# Nanobody variants against an Evansella transcriptional regulator

The target is a transcriptional regulator from Evansella, or possibly one domain of it.

Target sequence: MEKFFQKAQFSGQPIMIMYLSQKGMVTKRLVSVEHINGDSILGFCHLRKAKRRFLLDNILAALPPTSIEIKEYMNVVTKSI

Starting nanobody, numbered sequentially rather than by an antibody scheme: QVQLVETGGGLVQAGGSLRLSCVASGGTSGINNMGWFRQAPGKERDFVAGIYISSGDTYYQDSVKGRFTISRDNAKNTVYLQMNSLKPEDTAVYYCKAHVVLSPSGDDFIDVWGRGTLVTVSS

Here is the predicted structure of the unmutated complex.
């Protein structure tokens, strides 16, 4: 899993994580990895539109996002108006 | 501050090779990782290859894997990109980047970019 995060940090490609919250709920988060330390990642959470720390121990799964998930979370097409 | 200078770009025929160099200077102790990126005309800047300084672990974009090799010379604060079996689609400006950590927590970091070196691959 560490090598997957390191590659994502270099590429700038977002990843989909399944994250265990403090309340024991599992949520999906689209994350752009900015930095990795020994027990956490610091990343931009596209759902919240904010930087967050994610504890590695609470990341249950990490996968490449589908094109549908990227479109849903990011919606990066800029309109001129 | 960290400064990066790329060299080694030029014109080469398809199937040829080039070696790019990136020399880091100016307080390099905080460099966590370094990488090569490229930008072709009309395209976004794209990742090519990267190396984590302490582990030596390397990463490659799929389109260059097996053809390009990133390496490091610790004594010279220099990172290299050996580019073999070059194709016209490899034509781009190649940029060096350093990820520099400013605090032990990792909450303070910056990315530093070089000015780029042009690689042109002719058919």
């Amino acid at each position: 899993m560490e090598k997957f995060f390191q590659k994502a940090q270099f590429s700038g490609q977002p990843i989909m994580i399944m994250y265990l919250s403090q309340k024991g709920m599992v949520t999906k988060r689209l994350v752009s990895v900015e930095h990795i330390n020994g027990d956490s990642i610091l990343g931009f959470c596209h759902l919240r539109k904010a930087k967050r720390r994610f504890l590695l121990d609470n990341i249950l799964a990490a996968l490449p996002p589908t094109s549908i998930e990227i479109k849903e979370y990011m919606n990066v097409v800029t309109k001129s108006i | 501050q960290v400064q990066l200078v790329e060299t080694g770009g030029g014109l080469v025929q398809a199937g040829g090779s080039l070696r790019l160099s990136c020399v880091a200077s100016g307080g390099t102790s905080g460099i966590n990782n370094m990488g090569w990126f490229r930008q072709a005309p009309g395209k976004e800047r794209d990742f090519v290859a990267g190396i984590y300084i302490s582990s030596g672990d390397t990463y490659y974009q799929d389109s260059v894997k097996g053809r390009f090799t990133i390496s490091r010379d610790n004594a010279k604060n220099t990172v290299y990109l050996q580019m073999n079996s070059l194709k016209p689609e490899d034509t781009a400006v190649y940029y060096c980047k350093a990820h520099v950590v400013l605090s032990p927590s990792g909450d303070d970091f910056i990315d530093v970019w070089g000015r780029g070196t042009l690689v042109t691959v002719s058919s």

All structures and binding effects here are computed, not measured, and may be mistaken.

## 1. p.Phe109Ser

Binder Phe109, in CDR3, rests against target Glu34 and His35. The p.Phe109Ser form of the binder is predicted to grip the target far less tightly than the starting design, which remains the current lead.

No reliable binding pose emerges. Serine is probably too small to cover the target strand as the aromatic ring does.

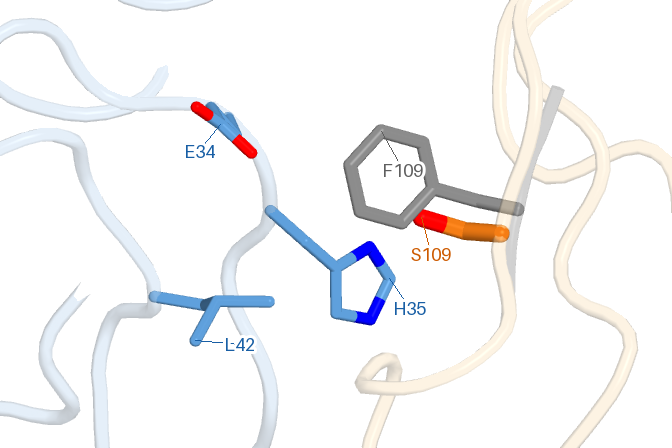
The p.Phe109Ser swap, with the old side chain in gray, the new one in orange, and target Glu34, His35 and Leu42 in blue. Each close-up shows one of several predicted models, with close polar atoms joined by dashes; the text goes by what most predictions agree on, which may be fewer bonds.

## 2. p.Asn32Tyr/p.His99Gln/p.Val101Leu/p.Phe109Ser

Binder Asn32 in CDR1 and Val101 in CDR3 only graze target His35. Binder His99, also in CDR3, packs against that histidine and hydrogen-bonds to it, while Phe109 covers target Glu34 and His35. With these four swaps, the binder is expected to bind much less tightly, and none is kept.

The complex is too uncertain to show new contacts. Since p.Phe109Ser is very costly alone, the result says little about the other three swaps.

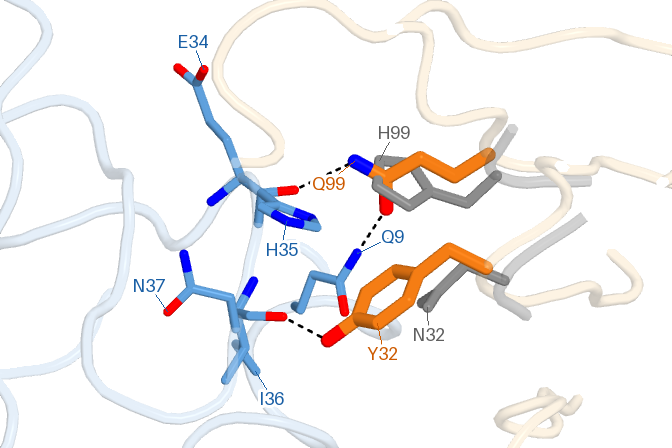
The p.His99Gln and p.Asn32Tyr swaps beside target Gln9, Glu34, His35, Ile36 and Asn37.

## 3. p.Val101Leu/p.Gly106Thr/p.Asp107Thr/p.Phe109Tyr

All four swaps lie in the binder's CDR3. Val101 brushes target His35, Gly106 brushes target His35 and Leu42, Asp107 forms a salt bridge with target Arg53, and Phe109 lies on target Glu34 and His35. Adding these swaps should make binding little different, so the current lead stays.

Leu101 now packs against target His35, and Tyr109 keeps the ring contacts while adding a hydrogen bond to target Glu34. Thr106 makes no lasting contact, and Thr107 gives up the salt bridge, only skimming target Asn37 and Leu42. Gains and losses may cancel.

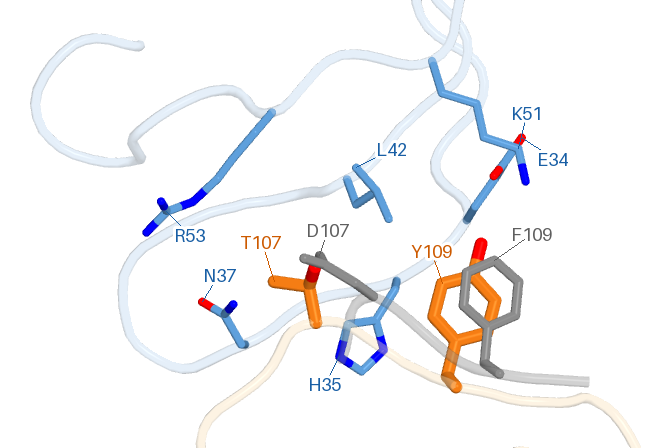
The p.Phe109Tyr and p.Asp107Thr swaps with target Glu34, His35, Asn37, Leu42, Lys51 and Arg53.

## 4. p.Tyr52Trp/p.Asp57Tyr/p.His99Lys/p.Phe109Trp

In the binder's CDR2, Tyr52 sits against target Gln6 and Phe10 and hydrogen-bonds to target Gln9, while Asp57 just reaches target Gln6. In CDR3, His99 bonds to target His35, and Phe109 covers target Glu34 and His35. This combination is likely a major setback and is dropped.

The binder cannot be placed with confidence. Three bulkier side chains may crowd the interface, or lysine may substitute poorly for the histidine ring, but no single swap can be blamed.

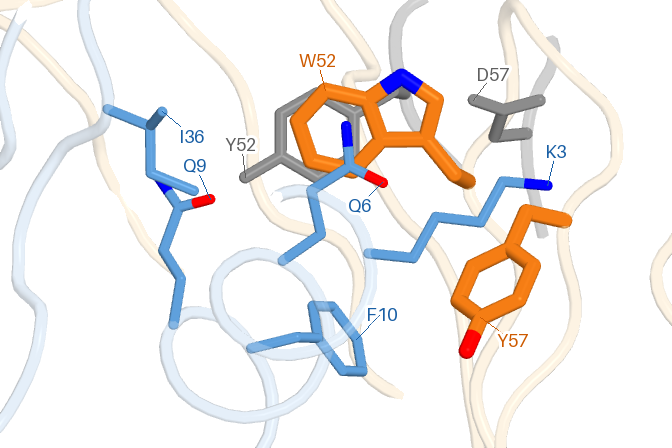
The p.Tyr52Trp and p.Asp57Tyr swaps near target Lys3, Gln6, Gln9, Phe10 and Ile36.

## 5. p.Tyr59Trp

Binder Tyr59, in CDR2, lies along a target helix, touching Lys3, Gln6, Lys7 and Phe10 and hydrogen-bonding to Gln6. The p.Tyr59Trp mutant looks like a step backward in predicted binding and is not kept.

Tryptophan touches the same four residues without the hydrogen bond. Binder Asn33 also loses its hydrogen bond to target Gln9, and binder Asp62 its salt bridge to target Lys7. The larger ring may nudge the helix away from these polar partners.

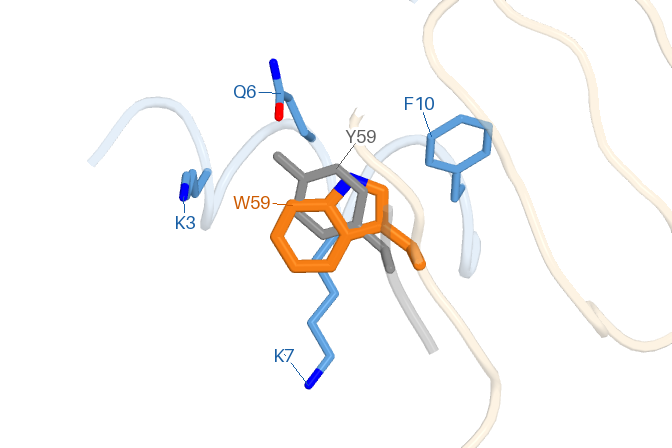
The p.Tyr59Trp swap against target Lys3, Gln6, Lys7 and Phe10.

## 6. p.Phe109Trp

This variant changes only binder Phe109, the ring over target Glu34 and His35. The p.Phe109Trp form is predicted to grip the target more tightly and becomes the current lead.

Trp109 retains both contacts and also reaches target Leu42. Its broader ring probably buries more nonpolar surface on the target strands. This suggests that the loss in variant 4 involves the other swaps made there.

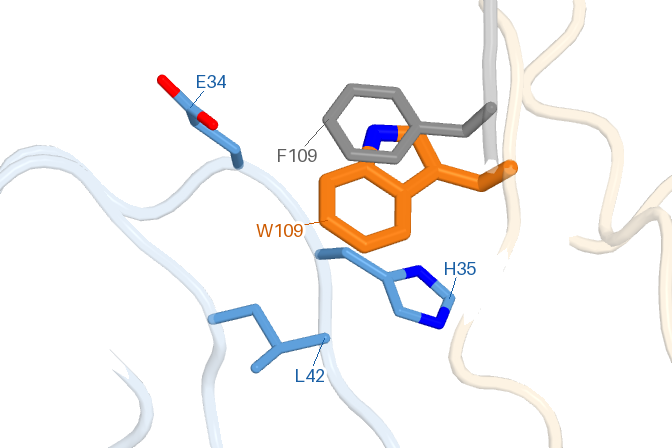
The p.Phe109Trp swap with target Glu34, His35 and Leu42.

## 7. p.Ile110Thr

Binder Ile110 follows Trp109 in CDR3 but has no consistent contact with the target. With p.Ile110Thr, the binder is expected to bind about as tightly, and the current lead is unchanged.

Thr110 also stays clear of the target, which probably explains why a smaller, more polar side chain is tolerated.

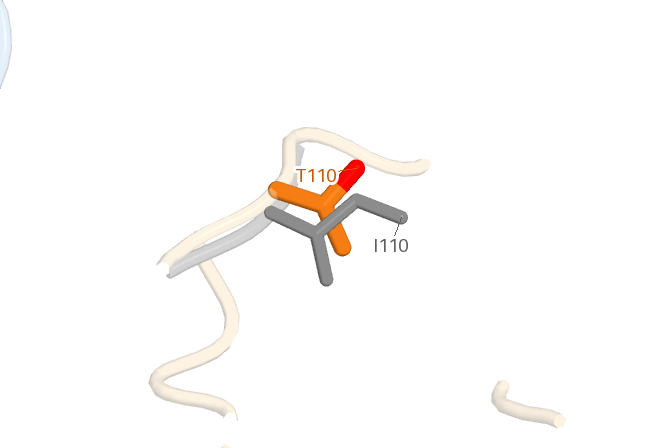
The p.Ile110Thr swap, with no target residue near enough to draw.

## 8. p.Tyr59Pro

Here proline replaces binder Tyr59, which spans target Lys3, Gln6, Lys7 and Phe10 and bonds to Gln6. Adding p.Tyr59Pro should make binding much weaker, so tyrosine stays.

There is no dependable model of the bound state. Proline removes the broad ring along with a backbone hydrogen-bond donor, so it may both strip away packing and distort the binder locally.

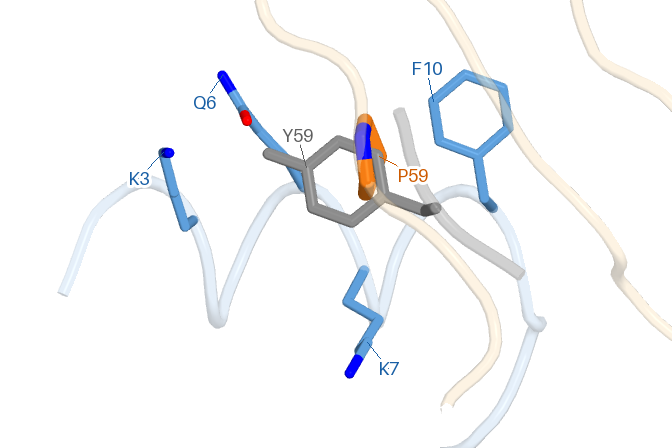
The p.Tyr59Pro swap beside target Lys3, Gln6, Lys7 and Phe10.

## 9. p.Tyr52Thr

Binder Tyr52 contacts target Gln6 and Phe10 and hydrogen-bonds to target Gln9. The p.Tyr52Thr swap is likely a wash, and the current lead holds.

Thr52 keeps only the packing against target Gln6, and binder Tyr59 loses its hydrogen bond to that glutamine. The contacts show nothing that compensates, which suggests that the Tyr52 ring and both bonds are dispensable.

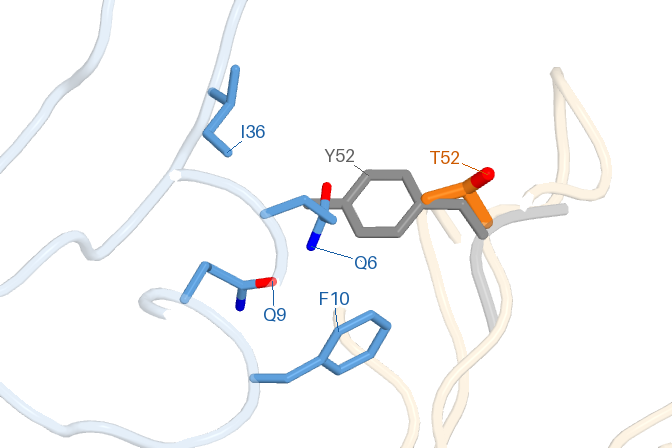
The p.Tyr52Thr swap with target Gln6, Gln9, Phe10 and Ile36.

## 10. p.Gly50Thr

Binder Gly50, in CDR2, makes only glancing contact with target Phe10. Honestly, the p.Gly50Thr mutant looks like a long step backward in the prediction, and it is dropped.

No convincing pose is found. In the starting design, binder Asn33, Phe37, Phe47, Tyr52 and Tyr59 all gather around target Phe10. Glycine probably leaves room for that ring, which a branched threonine would obstruct.

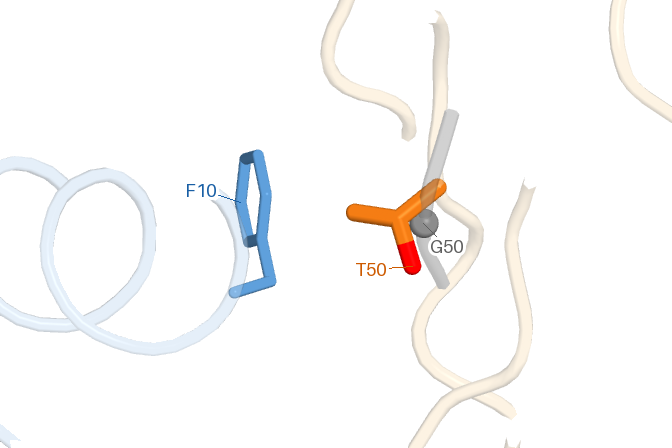
The p.Gly50Thr swap next to target Phe10.

## 11. p.Asn33Gln/p.His99Gln/p.Gly106Arg/p.Trp109Ser

Binder Asn33, in CDR1, hydrogen-bonds to target Gln9 and touches target Phe10. In the current lead, His99 and the Gly106 backbone both bond to target His35, and Trp109 covers target Glu34, His35 and Leu42. This form is predicted to grip the target less tightly and is set aside.

The binder settles into a different pose. Gln33 bonds to the backbone of target Gln6, Gln99 bonds to target Gln9, and both touch target Phe10, while Arg106 and Ser109 make no stable contact. In the framework, binder Phe37 gains packing against target Phe10 and Ser11, and binder Phe47 moves from target Phe10 to Gln13. Binder Tyr52 lets go of target Gln6 and Gln9. The new helix contacts apparently do not make up for those lost, notably on the strands.

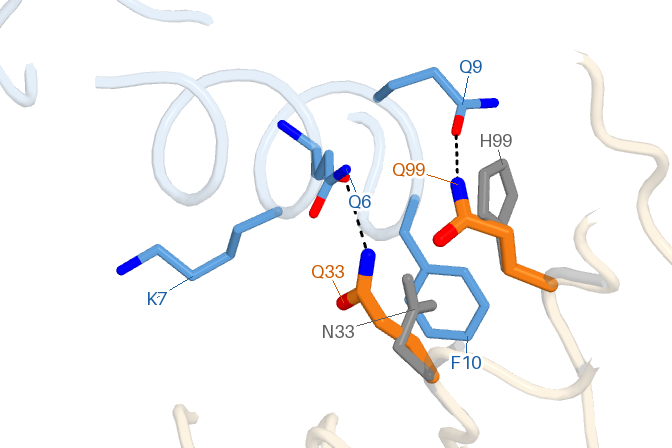
The p.Asn33Gln and p.His99Gln swaps near target Gln6, Lys7, Gln9 and Phe10, with the old binder laid onto the new pose.

## 12. p.Asn33Thr

This swap isolates binder Asn33, the partner of target Gln9 and Phe10. With p.Asn33Thr, the binder is expected to bind far less tightly, so asparagine stays.

Thr33 still touches target Phe10 but makes no hydrogen bond to Gln9, probably because its hydroxyl has less reach than the amide. A bond to target Gln9 from this part of the binder may matter considerably: variant 11, where binder Gln99 supplies one, suffers less.

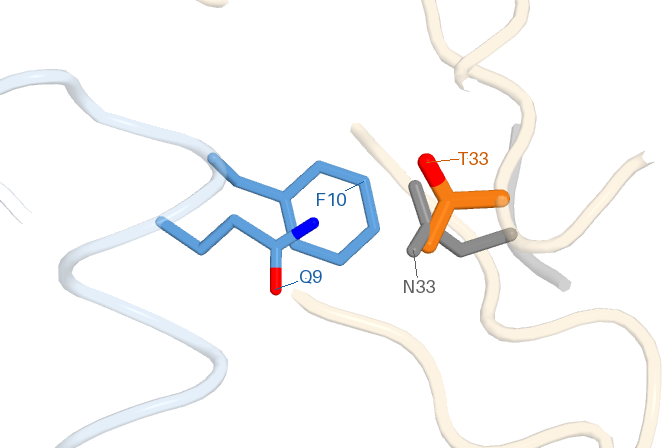
The p.Asn33Thr swap with target Gln9 and Phe10.

## 13. p.Asn33Glu/p.Tyr59Trp/p.His99Leu/p.Trp109Tyr

On the helix, binder Asn33 engages target Gln9 and Phe10, and binder Tyr59 covers target Lys3, Gln6, Lys7 and Phe10. On the strands, binder His99 bonds to target His35, and binder Trp109 covers target Glu34, His35 and Leu42. Changing all four is likely a severe setback, and the current lead stands.

No trustworthy pose results. The p.Tyr59Trp swap is unfavorable alone in variant 5, and leucine has no side-chain group to replace the His99 hydrogen bond. Both patches may be disturbed at once.

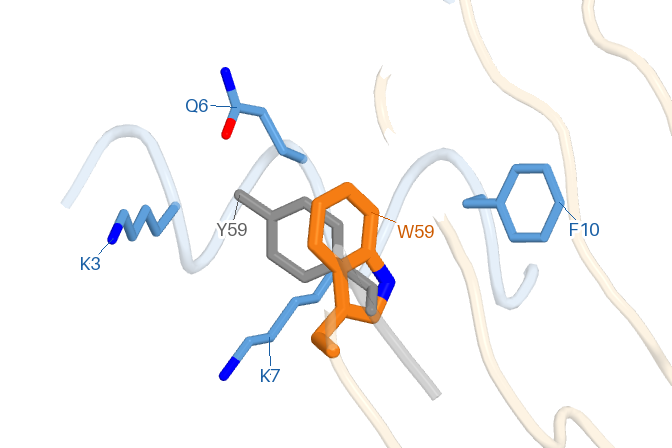
The p.Tyr59Trp swap of this variant beside target Lys3, Gln6, Lys7 and Phe10.

## 14. p.Asn33Leu/p.Met34Trp/p.Gly106Thr/p.Asp107Gln

In the binder's CDR1, Asn33 bonds to target Gln9 and rests on target Phe10, which binder Met34 only brushes. In CDR3, the Gly106 backbone bonds to target His35, and Asp107 bonds to target Asn37 and pairs with target Arg53. This mutant looks like a large step backward in predicted binding and is discarded.

Its placement on the target is unresolved. Leucine cannot supply the hydrogen bond to target Gln9, glutamine lacks the charge for a salt bridge, and tryptophan may strain the binder's fold. Any of these could contribute.

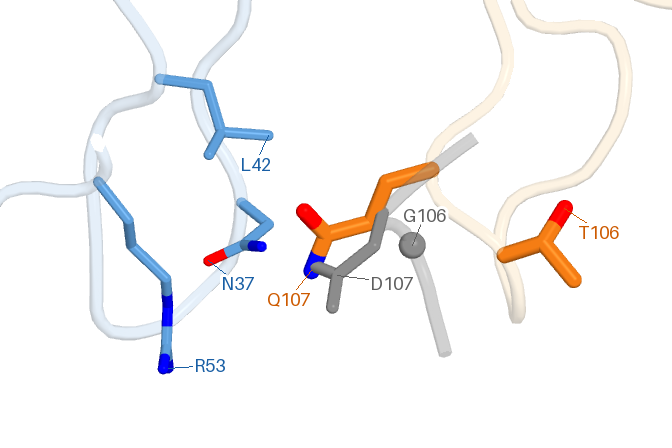
The p.Asp107Gln and p.Gly106Thr swaps near target Asn37, Leu42 and Arg53.

## 15. p.Gly30Asn/p.Asp108Asn/p.Trp109Phe/p.Ile110Tyr

Binder Gly30 in CDR1 and Asp108 and Ile110 in CDR3 have no persistent target contacts, whereas Trp109 lies across target Glu34, His35 and Leu42. Honestly, this mutant looks like a big step backward in the modelling, and none of its swaps carries forward.

Phe109 keeps target Glu34 and His35 but misses Leu42, and the other three new residues stay off the target. Hydrogen bonds from binder Asn33 to target Gln9 and from binder Asp107 to target Asn37 disappear. Reversing variant 6 probably explains part of the drop, and altered loop shapes may add to it.

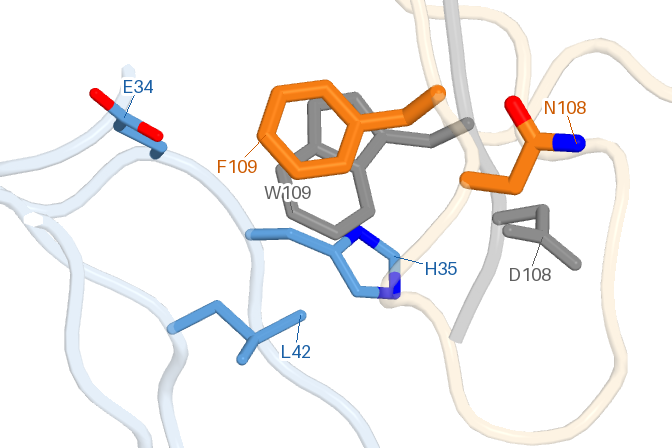
The p.Trp109Phe and p.Asp108Asn swaps with target Glu34, His35 and Leu42.

## 16. p.Gly30Ser/p.Tyr52Thr/p.Gly106Pro/p.Asp108Asn

Binder Gly30 and Asp108 make no regular contact with the target. Binder Tyr52 engages target Gln6, Gln9 and Phe10, and the backbone of binder Gly106 bonds to target His35. This form is predicted to grip the target more tightly and becomes the current lead.

Ser30, Pro106 and Asn108 have no steady partners on the target. Thr52 touches only target Gln6, to which binder Tyr59 again loses its hydrogen bond. However, binder Asp107 gains packing against target His35 and Leu42. Proline may stiffen CDR3 in a shape that seats Asp107 better, though no variant tests it alone. Since p.Tyr52Thr is neutral by itself, the gain probably needs at least one of the other swaps.

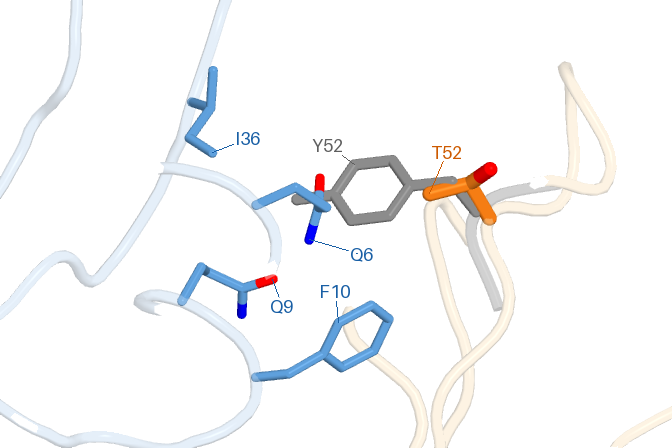
The p.Tyr52Thr swap of this variant with target Gln6, Gln9, Phe10 and Ile36.

## The resulting design

Variant 16 is the best overall, carrying p.Gly30Ser/p.Tyr52Thr/p.Gly106Pro/p.Asp108Asn/p.Phe109Trp. It is predicted to bind far better than the starting design, and its interface is modelled with moderate confidence.

Final sequence: QVQLVETGGGLVQAGGSLRLSCVASGGTSSINNMGWFRQAPGKERDFVAGITISSGDTYYQDSVKGRFTISRDNAKNTVYLQMNSLKPEDTAVYYCKAHVVLSPSPDNWIDVWGRGTLVTVSS

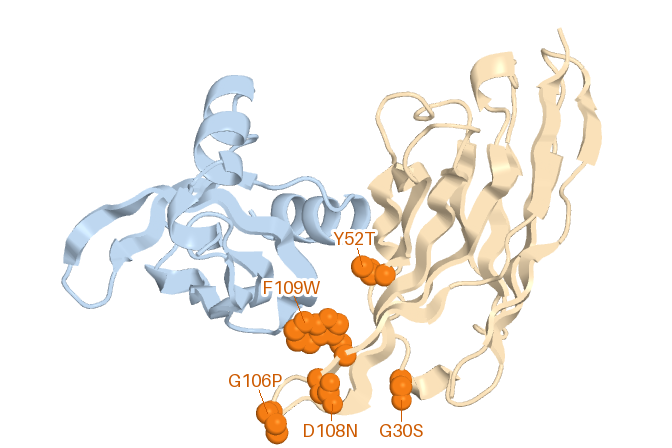
The whole final complex, with the target in pale blue, the binder in pale orange, and side chains that differ from the start as orange spheres.

## What this target wants from a binder

On the target helix, the predictions favor a close fit around Phe10, supplied by binder Asn33 and the aromatic rings of Phe37, Phe47 and Tyr59. Binder position 33 does best with asparagine bonded to target Gln9, position 59 with tyrosine, and position 50 with glycine, probably to leave space. Target Lys7 is met by the acidic binder Asp62 and the backbone of binder Tyr60, although binder Lys65 puts a like charge nearby.

On the target strands, the predictions favor a large aromatic at binder position 109, ideally tryptophan spanning target Glu34, His35 and Leu42. The best design also keeps His99 bonded to target His35 and Asp107 paired with target Asn37 and Arg53, though neither is tested alone.

Binder positions 52 and 110 tolerate threonine, and Pro106 is favored as part of a combination. The predictions argue against serine at 109, threonine at 33 or 50, and proline or tryptophan at 59.